# Substitutions in a nanobody against an Hsp90 activator homologue

The target is an Activator of Hsp90 ATPase homologue 1/2-like C-terminal domain-containing protein from Actinomycetes.

Target sequence: MGRTDRASLLIHVDRTDVFAALTTREALLSWLPPQGMHGRFERFDLRQGGSYRLVLTYDDPSDAPGKTSADSDVSEARISRLVPGEQLVQQIDFESDDPAFQGTMQLEWNLRSVEEGTEVEIVARQVPDGIRARDHAQGITSSLANLAGYLEP

Starting nanobody, numbered sequentially: QVQLQESGGGLVQPGGSLRLSCAASGSVFSILVTGWYRQDPGKGRELVALIFSDGTTKYAGSVKGRFTISRDNAKNTVYLEMSSLKPEDTAVYYCNAKIHLGLGLFLSFWGQGTQVTVSS

Here is the predicted structure of the unmutated complex.
């Protein structure tokens, strides 16, 4: 049985702007990399049936001495559903020698208009056992905060 | 940046004990999980033990009951206590730390390895 983790945040902009931030190359490169890193897409085809491959690099090379696992610095997602302004569903494939970090996780982004902006929900399904629920909640919440910081004045 | 330094390997007789250490430094991100893996020449690395951020542990079946993984947060160090060692435990032992950045993105860091040899 795969675990489902979820989080949500009200973002004070229209859902069209939120959706653009989830699907535009330049927007994703602005908010998705964590502080201290920058990203580059080797492939970017953000449409239903498409995929992307994001490579993360430290801003200061001295912060990653001896790093030898290129796959750990890479995110590859397949886009299984794309409903403009409403929903984005991605399939994240993990590559690891450890069964606790294997499988395919589904990330659902659900957007709902409310009076003050957009309620943005992330639903992660089939979460690998190695990603503990408390750690994942913190990670998802941090990503939502980055998105909000990018979008809100 | 996470740097991992293993220590504590060596030569022991069957039935003996060793304690491996993995000291982490330079971390800017919270470590999700730290683990020990081992490798024979020409083979892939196999999982030995994991300790998660919440303190939960996981062991390979071949070492369960003989090995104990633990963490000292004050020293940023993870230990592998190995007892009742067998010749089959001979391998290079590697420490690995994973940082989850959210949305399925990981950074994975490896130490340089420490040799454990169990022979009479």
């Amino acid at each position: 049985m795969g675990r489902t983790d979820r989080a949500s945040l009200l973002i004070h902009v229209d859902r069209t702007d939120v959706f653009a931030a989830l699907t535009t190359r330049e927007a994703l490169l602005s908010w998705l990399p964590p502080q201290g890193m920058h990203g580059r897409f080797e492939r970017f085809d953000l449409r239903q049936g498409g995929s992307y491959r994001l490579v993360l690099t430290y801003d200061d090379p001295s912060d990653a001495p001896g790093k030898t696992s290129a796959d750990s610095d890479v995110s590859e997602a397949r886009i299984s559903r794309l409903v403009p302004g409403e929903q984005l569903v991605q399939q994240i494939d993990f590559e690891s020698d450890d069964p606790a970090f294997q499988g395919t996780m589904q990330l659902e982004w659900n957007l709902r208009s409310v009076e003050e902006g957009t309620e943005v929900e992330i639903v992660a399904r089939q979460v690998p056992d190695g990603i503990r629920a408390r750690d994942h909640a913190q990670g998802i919440t941090s990503s939502l905060a980055n998105l909000a910081g990018y979008l809100e004045p | 940046q996470v740097q991992l330094q293993e220590s504590g390997g060596g030569l022991v007789q069957p039935g003996g004990s060793l304690r491996l250490s993995c000291a982490a430094s330079g971390s800017v991100f919270s470590i999700l999980v730290t683990g020990w893996y081992r490798q024979d020449p020409g083979k892939g690395r196999e999982l030995v033990a994991l300790i998660f951020s919440d303190g939960t542990t996981k062991y390979a079946g071949s070492v369960k009951g003989r090995f104990t993984i633990s963490r000292d947060n004050a020293k940023n160090t993870v230990y592998l206590e190995m007892s009742s060692l067998k010749p089959e435990d001979t391998a290079v032992y590697y420490c690995n730390a994973k940082i989850h950045l959210g949305l399925g993105l990981f950074l994975s860091f490896w130490g340089q390895g420490t040799q454990v040899t169990v022979s009479s």

All structures and binding effects here are model predictions, with no experiment behind them.

## 1. L32Y+F106I

The binder's L32 in CDR1 touches target F101 and D135, and its F106 in CDR3 touches target F94, F101 and I131. What does changing both do?

Predicted affinity rises, and this mutant becomes the parent. Y32 has no stable contact, I106 keeps F94 and F101, and binder K58 gains a salt bridge to target D129. Neither substitution can be credited separately.

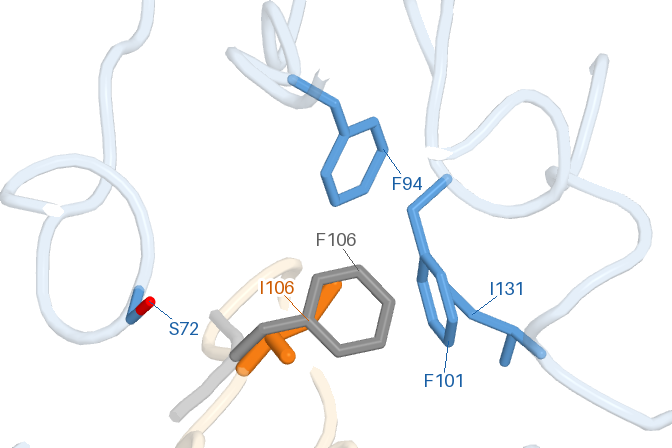
F106I near target F94, F101 and I131, with the old side chain gray, the new one orange and target residues blue. In every panel, a dashed line is a polar contact in that particular model; some don't hold up in repeat predictions, and the text doesn't count them.

## 2. G104E

Binder G104 in CDR3 only grazes target S75, I92, F94 and M105. How does glutamate fare there?

The modelled interaction gets weaker. E104 hydrogen-bonds to S75 and touches I92, but the pose shifts and binder L103 leaves target W31. A charged side chain may be awkward in these largely nonpolar surroundings.

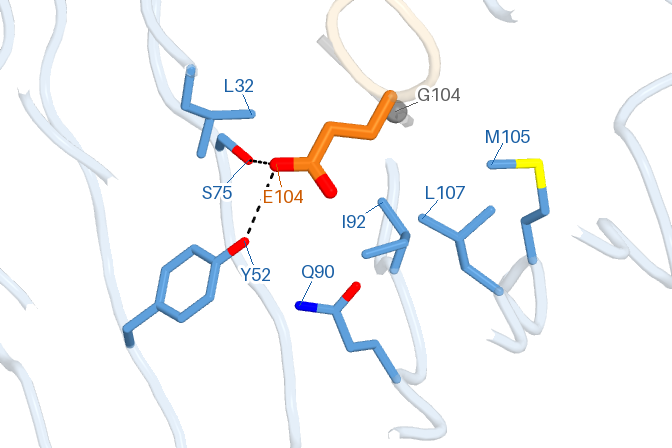
G104E with target S75, I92 and M105.

## 3. S53I

In CDR2, binder S53 hydrogen-bonds to target D135. What happens with isoleucine?

Predicted affinity falls. I53 just brushes target A100, and binder K58 loses its salt bridge. The missing hydroxyl probably matters, since isoleucine cannot offer aspartate a side-chain hydrogen bond.

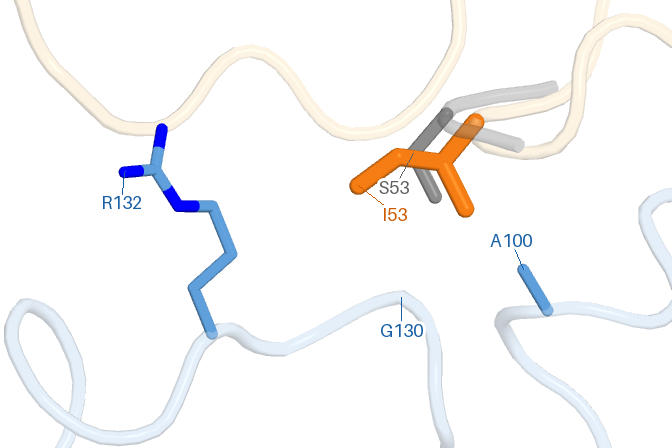
S53I near target A100, G130 and R132, with the old binder laid onto the new pose.

## 4. Y32I

The parent's Y32 has no lasting contact with the target. What does isoleucine do here?

The mutant is predicted to bind more tightly and becomes the parent. I32 meets target F101 and D135, while binder L105 gains target L56 and binder I106 gains target I131. A compact aliphatic side chain seems to fit better than the phenol ring.

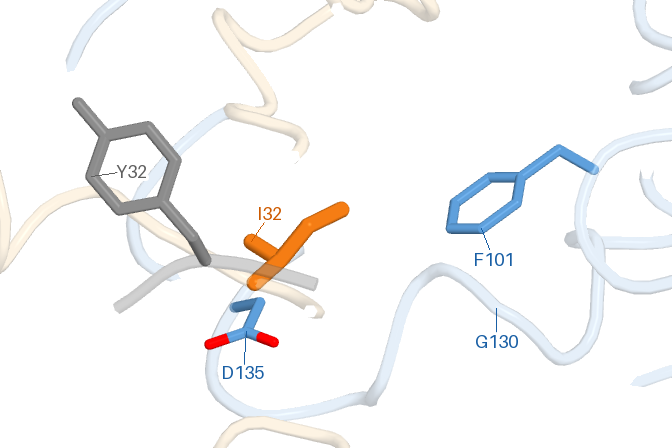
Y32I with target F101, G130 and D135.

## 5. T56Q

Binder T56 in CDR2 rests against target R132 and hydrogen-bonds to it. Does glutamine make a difference?

Predicted affinity is essentially unchanged, so the parent stays. Q56 makes the same contacts, suggesting that either polar side chain serves.

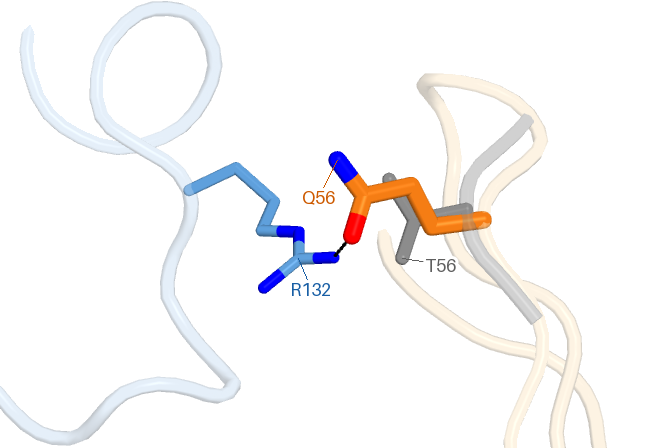
T56Q beside target R132.

## 6. L105A

Binder L105 in CDR3 lies against target L56 and S75. What follows from shortening it?

The modelled interaction holds about level, and the parent is kept. A105 retains only S75, and binder L101 loses its backbone hydrogen bond to target S143. Neither that bond nor the L56 contact appears essential.

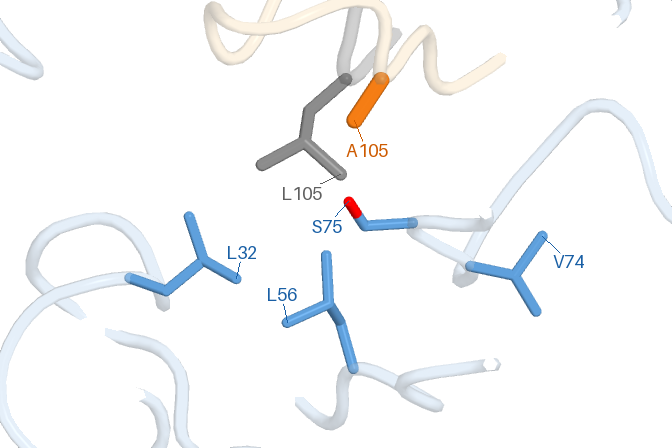
L105A with target L32, L56 and S75.

## 7. I32F+D54N

Binder I32 touches target F101 and D135, while D54 in CDR2 forms a salt bridge with target R132. How do an aromatic ring and a neutral amide compare?

Predicted affinity decreases sharply. In a different pose, F32 touches only F101 and N54 has no stable partner. The lost charge, the added bulk or both could be responsible.

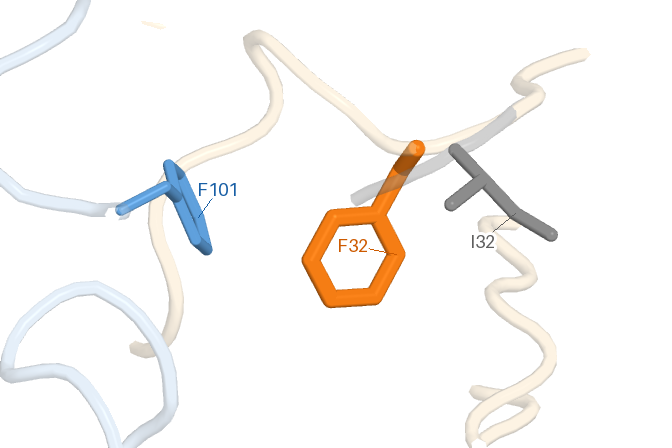
I32F near target F101, with the old binder laid onto the new pose.

## 8. S53Y+L103V

Binder S53 bonds to target D135, and L103 in CDR3 nestles among target W31, L107, W109 and S143. What if the first grows and the second shrinks?

The mutant is far inferior by the score. No reliable pose emerges, so its contacts cannot be read. Tyrosine may crowd the serine's site, or valine may underfill the hydrophobic pocket.

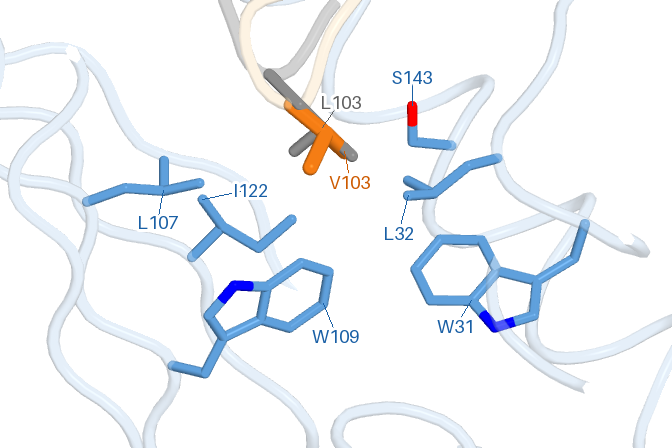
L103V with target W31, L107, W109 and S143.

## 9. K98W

Binder K98 in CDR3 leans on target F101. How does tryptophan fare in its place?

Predicted affinity falls steeply, and the model cannot place the binder with confidence. With no contacts to explain this, one possibility is that a rigid indole cannot fit where a flexible, charged lysine does.

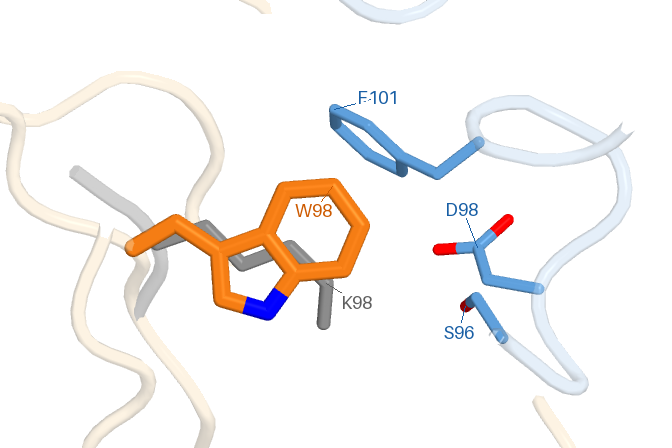
K98W near target S96, D98 and F101, with the mutant laid onto the parent's pose.

## 10. F52T+F109Q

Binder F52 in CDR2 covers target G130 and R132, and F109 in CDR3 meets target Y58. What comes of making both polar?

The mutant is predicted to bind more weakly. Q109 hydrogen-bonds to Y58 and the target's D63 backbone, but T52 merely skims target A100, and binder D54 and T56 lose their bonds to R132. The new bonds apparently do not offset these losses, though either substitution could be the cause.

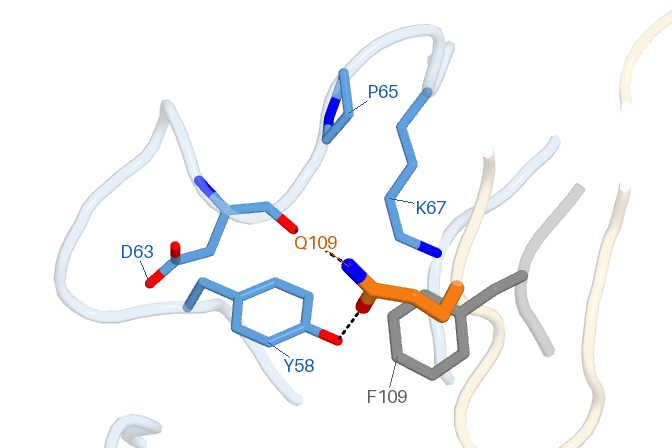
F109Q with target Y58, D63, P65 and K67.

## 11. F52W

Binder F52 sits against target G130 and R132. What does a larger ring do?

Predicted affinity barely moves, and the parent stands. W52 keeps both contacts, touches target A100 and hydrogen-bonds to the G130 backbone. There seems to be room for either aromatic.

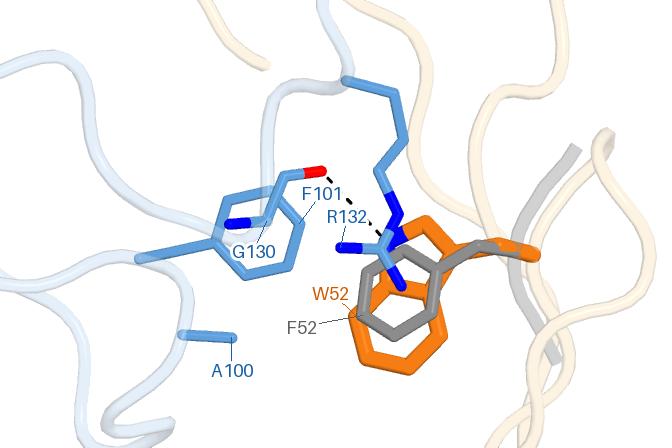
F52W with target A100, G130 and R132.

## 12. T56V+H100Y

Binder T56 hydrogen-bonds to target R132, and H100 in CDR3 contacts target I131 and H136. What is the effect of valine and tyrosine?

Predicted affinity increases, making this the new parent. V56 still touches R132, without the hydrogen bond. Y100 keeps histidine's contacts, reaches target G139 and hydrogen-bonds to H136. Binder W110 gains a backbone bond to target G66, while I106 leaves I131. Tyrosine's longer reach is a plausible reason, but neither substitution is tested alone.

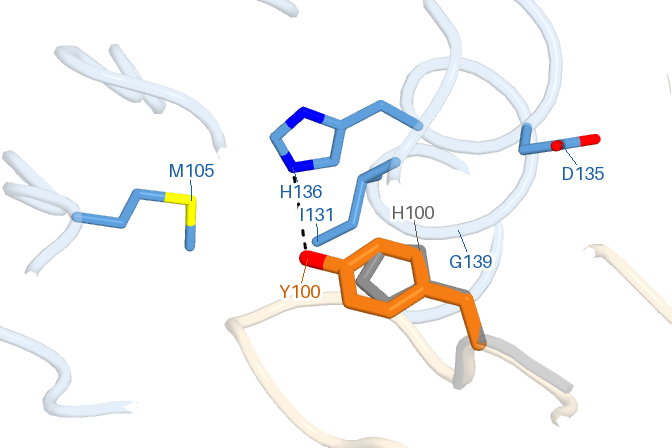
H100Y with target I131, H136 and G139.

## 13. L107R+S108R

In CDR3, binder L107 touches target M37 and D73, and S108 makes a backbone hydrogen bond to target K67. How do two arginines fare?

The modelled interaction gets weaker. R108 forms a salt bridge with target D71, but R107 trades leucine's contacts for target Y58. Binder Q1 and F109 lose Y58, and Q3 loses target P65. The long, charged side chains may disrupt more packing than the salt bridge repays.

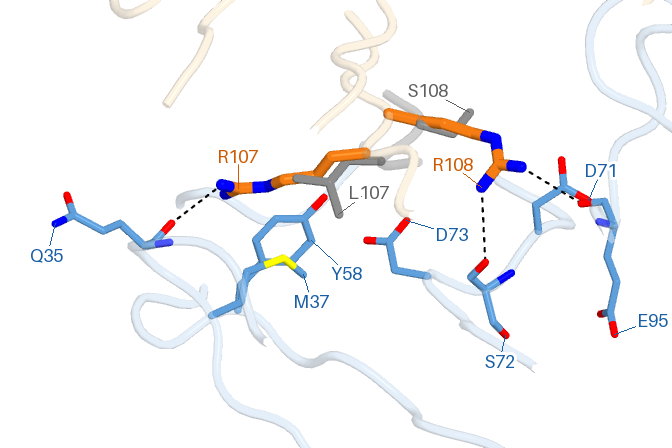
L107R+S108R with target M37, Y58, D71 and D73.

## 14. G104E+S108D

Binder G104 lightly touches target I92, F94 and M105, and the S108 backbone bonds to target K67. What do two acidic residues do?

The mutant is about level with the parent by the score and is not kept. D108 preserves the backbone bond, while E104 touches I92 and hydrogen-bonds to target Y52. Binder Y37 loses its hydrogen bond to target D98. Unlike in mutant 2, glutamate is tolerated, so its cost seems to depend on the surrounding sequence.

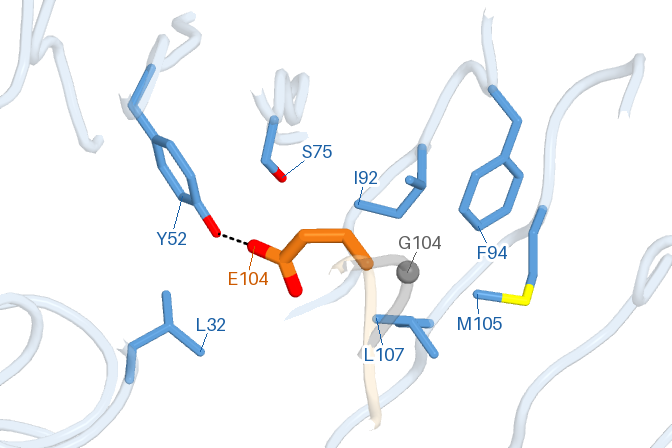
G104E with target Y52, I92, F94 and M105.

## 15. D54E+K98N

Binder D54 pairs with target R132, and K98 contacts target F101. What happens with a longer acid and a short amide?

The mutant is predicted to bind far more weakly. Both contacts survive, but E54 lies close to the like charge of target D135. Binder F52 also loses F101, and V56 loses R132. Charge repulsion, removal of the lysine or both may explain the drop.

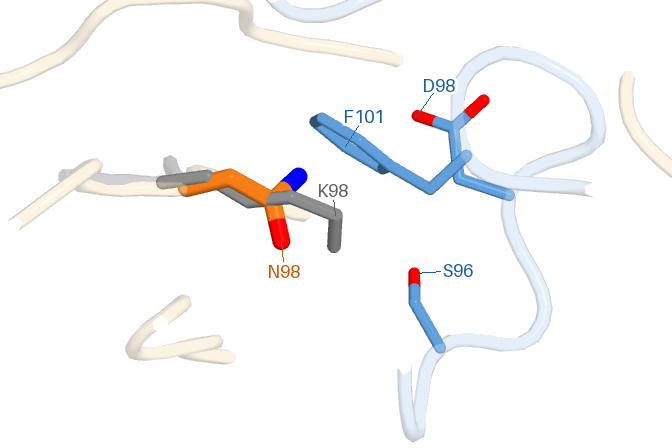
K98N with target S96, D98 and F101.

## 16. S108D

Binder S108 reaches target K67 through its backbone. What does aspartate do on its own?

The modelled interaction is much the same, and the parent remains. D108 keeps that bond, which needs no particular side chain. Binder W110 loses its backbone bond to target G66, apparently at little cost.

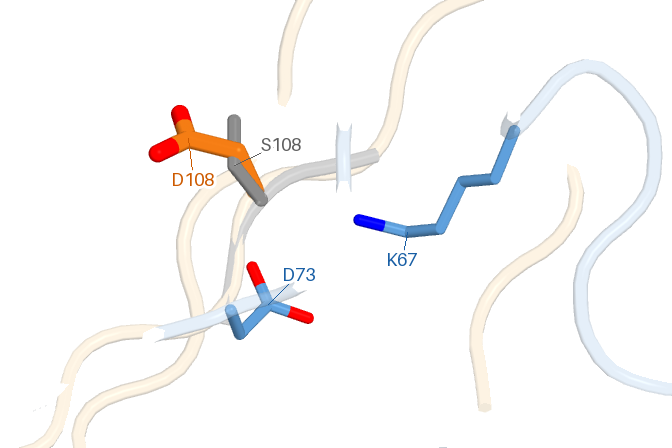
S108D beside target K67 and D73.

## 17. F52H+Y100L

Binder F52 touches target A100, F101, G130 and R132. Binder Y100 touches target I131, H136 and G139 and hydrogen-bonds to H136. How do histidine and leucine compare?

Predicted affinity falls a long way. H52 keeps only G130 and R132, L100 loses G139 and the hydrogen bond, and binder K58 loses its salt bridge to target D129. Smaller side chains probably cover these surfaces less well, though their separate effects are unknown.

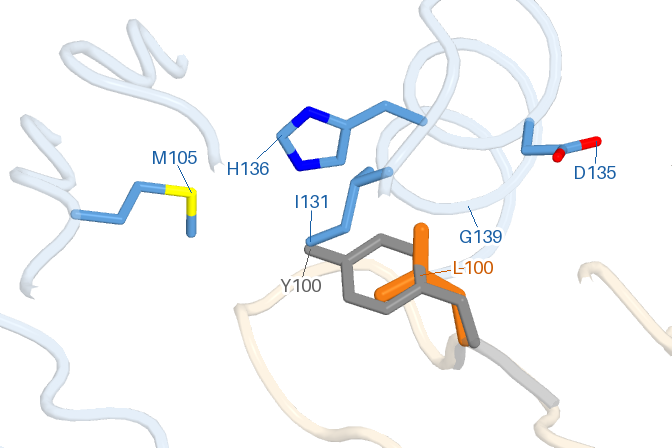
Y100L with target I131, H136 and G139.

## The resulting design

Mutant 12 is the best overall, carrying L32I+T56V+H100Y+F106I relative to the start. It is predicted to bind far more tightly than the starting nanobody, with a confidently modelled interface.

Final sequence: QVQLQESGGGLVQPGGSLRLSCAASGSVFSIIVTGWYRQDPGKGRELVALIFSDGVTKYAGSVKGRFTISRDNAKNTVYLEMSSLKPEDTAVYYCNAKIYLGLGLILSFWGQGTQVTVSS

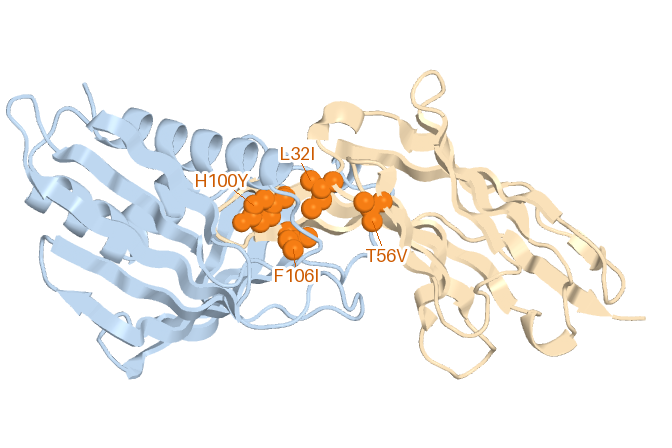
The final complex, with the target pale blue, the binder pale orange and side chains that differ from the start as orange spheres.

## What this target wants from a binder

The predictions favor a largely hydrophobic CDR3. Binder L103 sits among target W31, L107 and W109, I106 meets F94 and F101, L107 meets M37, and F109 meets Y58. At binder position 100, they favor tyrosine, which both packs against and bonds to target H136. Evidence for these positions comes from paired substitutions.

Single substitutions support isoleucine over tyrosine at binder position 32 and lysine over tryptophan at 98, both beside target F101, and serine over isoleucine at 53, facing target D135. Around target R132, the favored binder has phenylalanine or tryptophan at 52 and aspartate at 54, with K58 pairing with target D129 nearby.

The binder has some latitude at position 56, for alanine at 105 and for aspartate at 108. Glutamate at 104 brings no predicted gain and can do harm. The predictions argue against aromatic bulk at 32 or 98 and, less directly, against shrinking 52, 100 or 103, altering D54, or placing arginines at 107 and 108 together.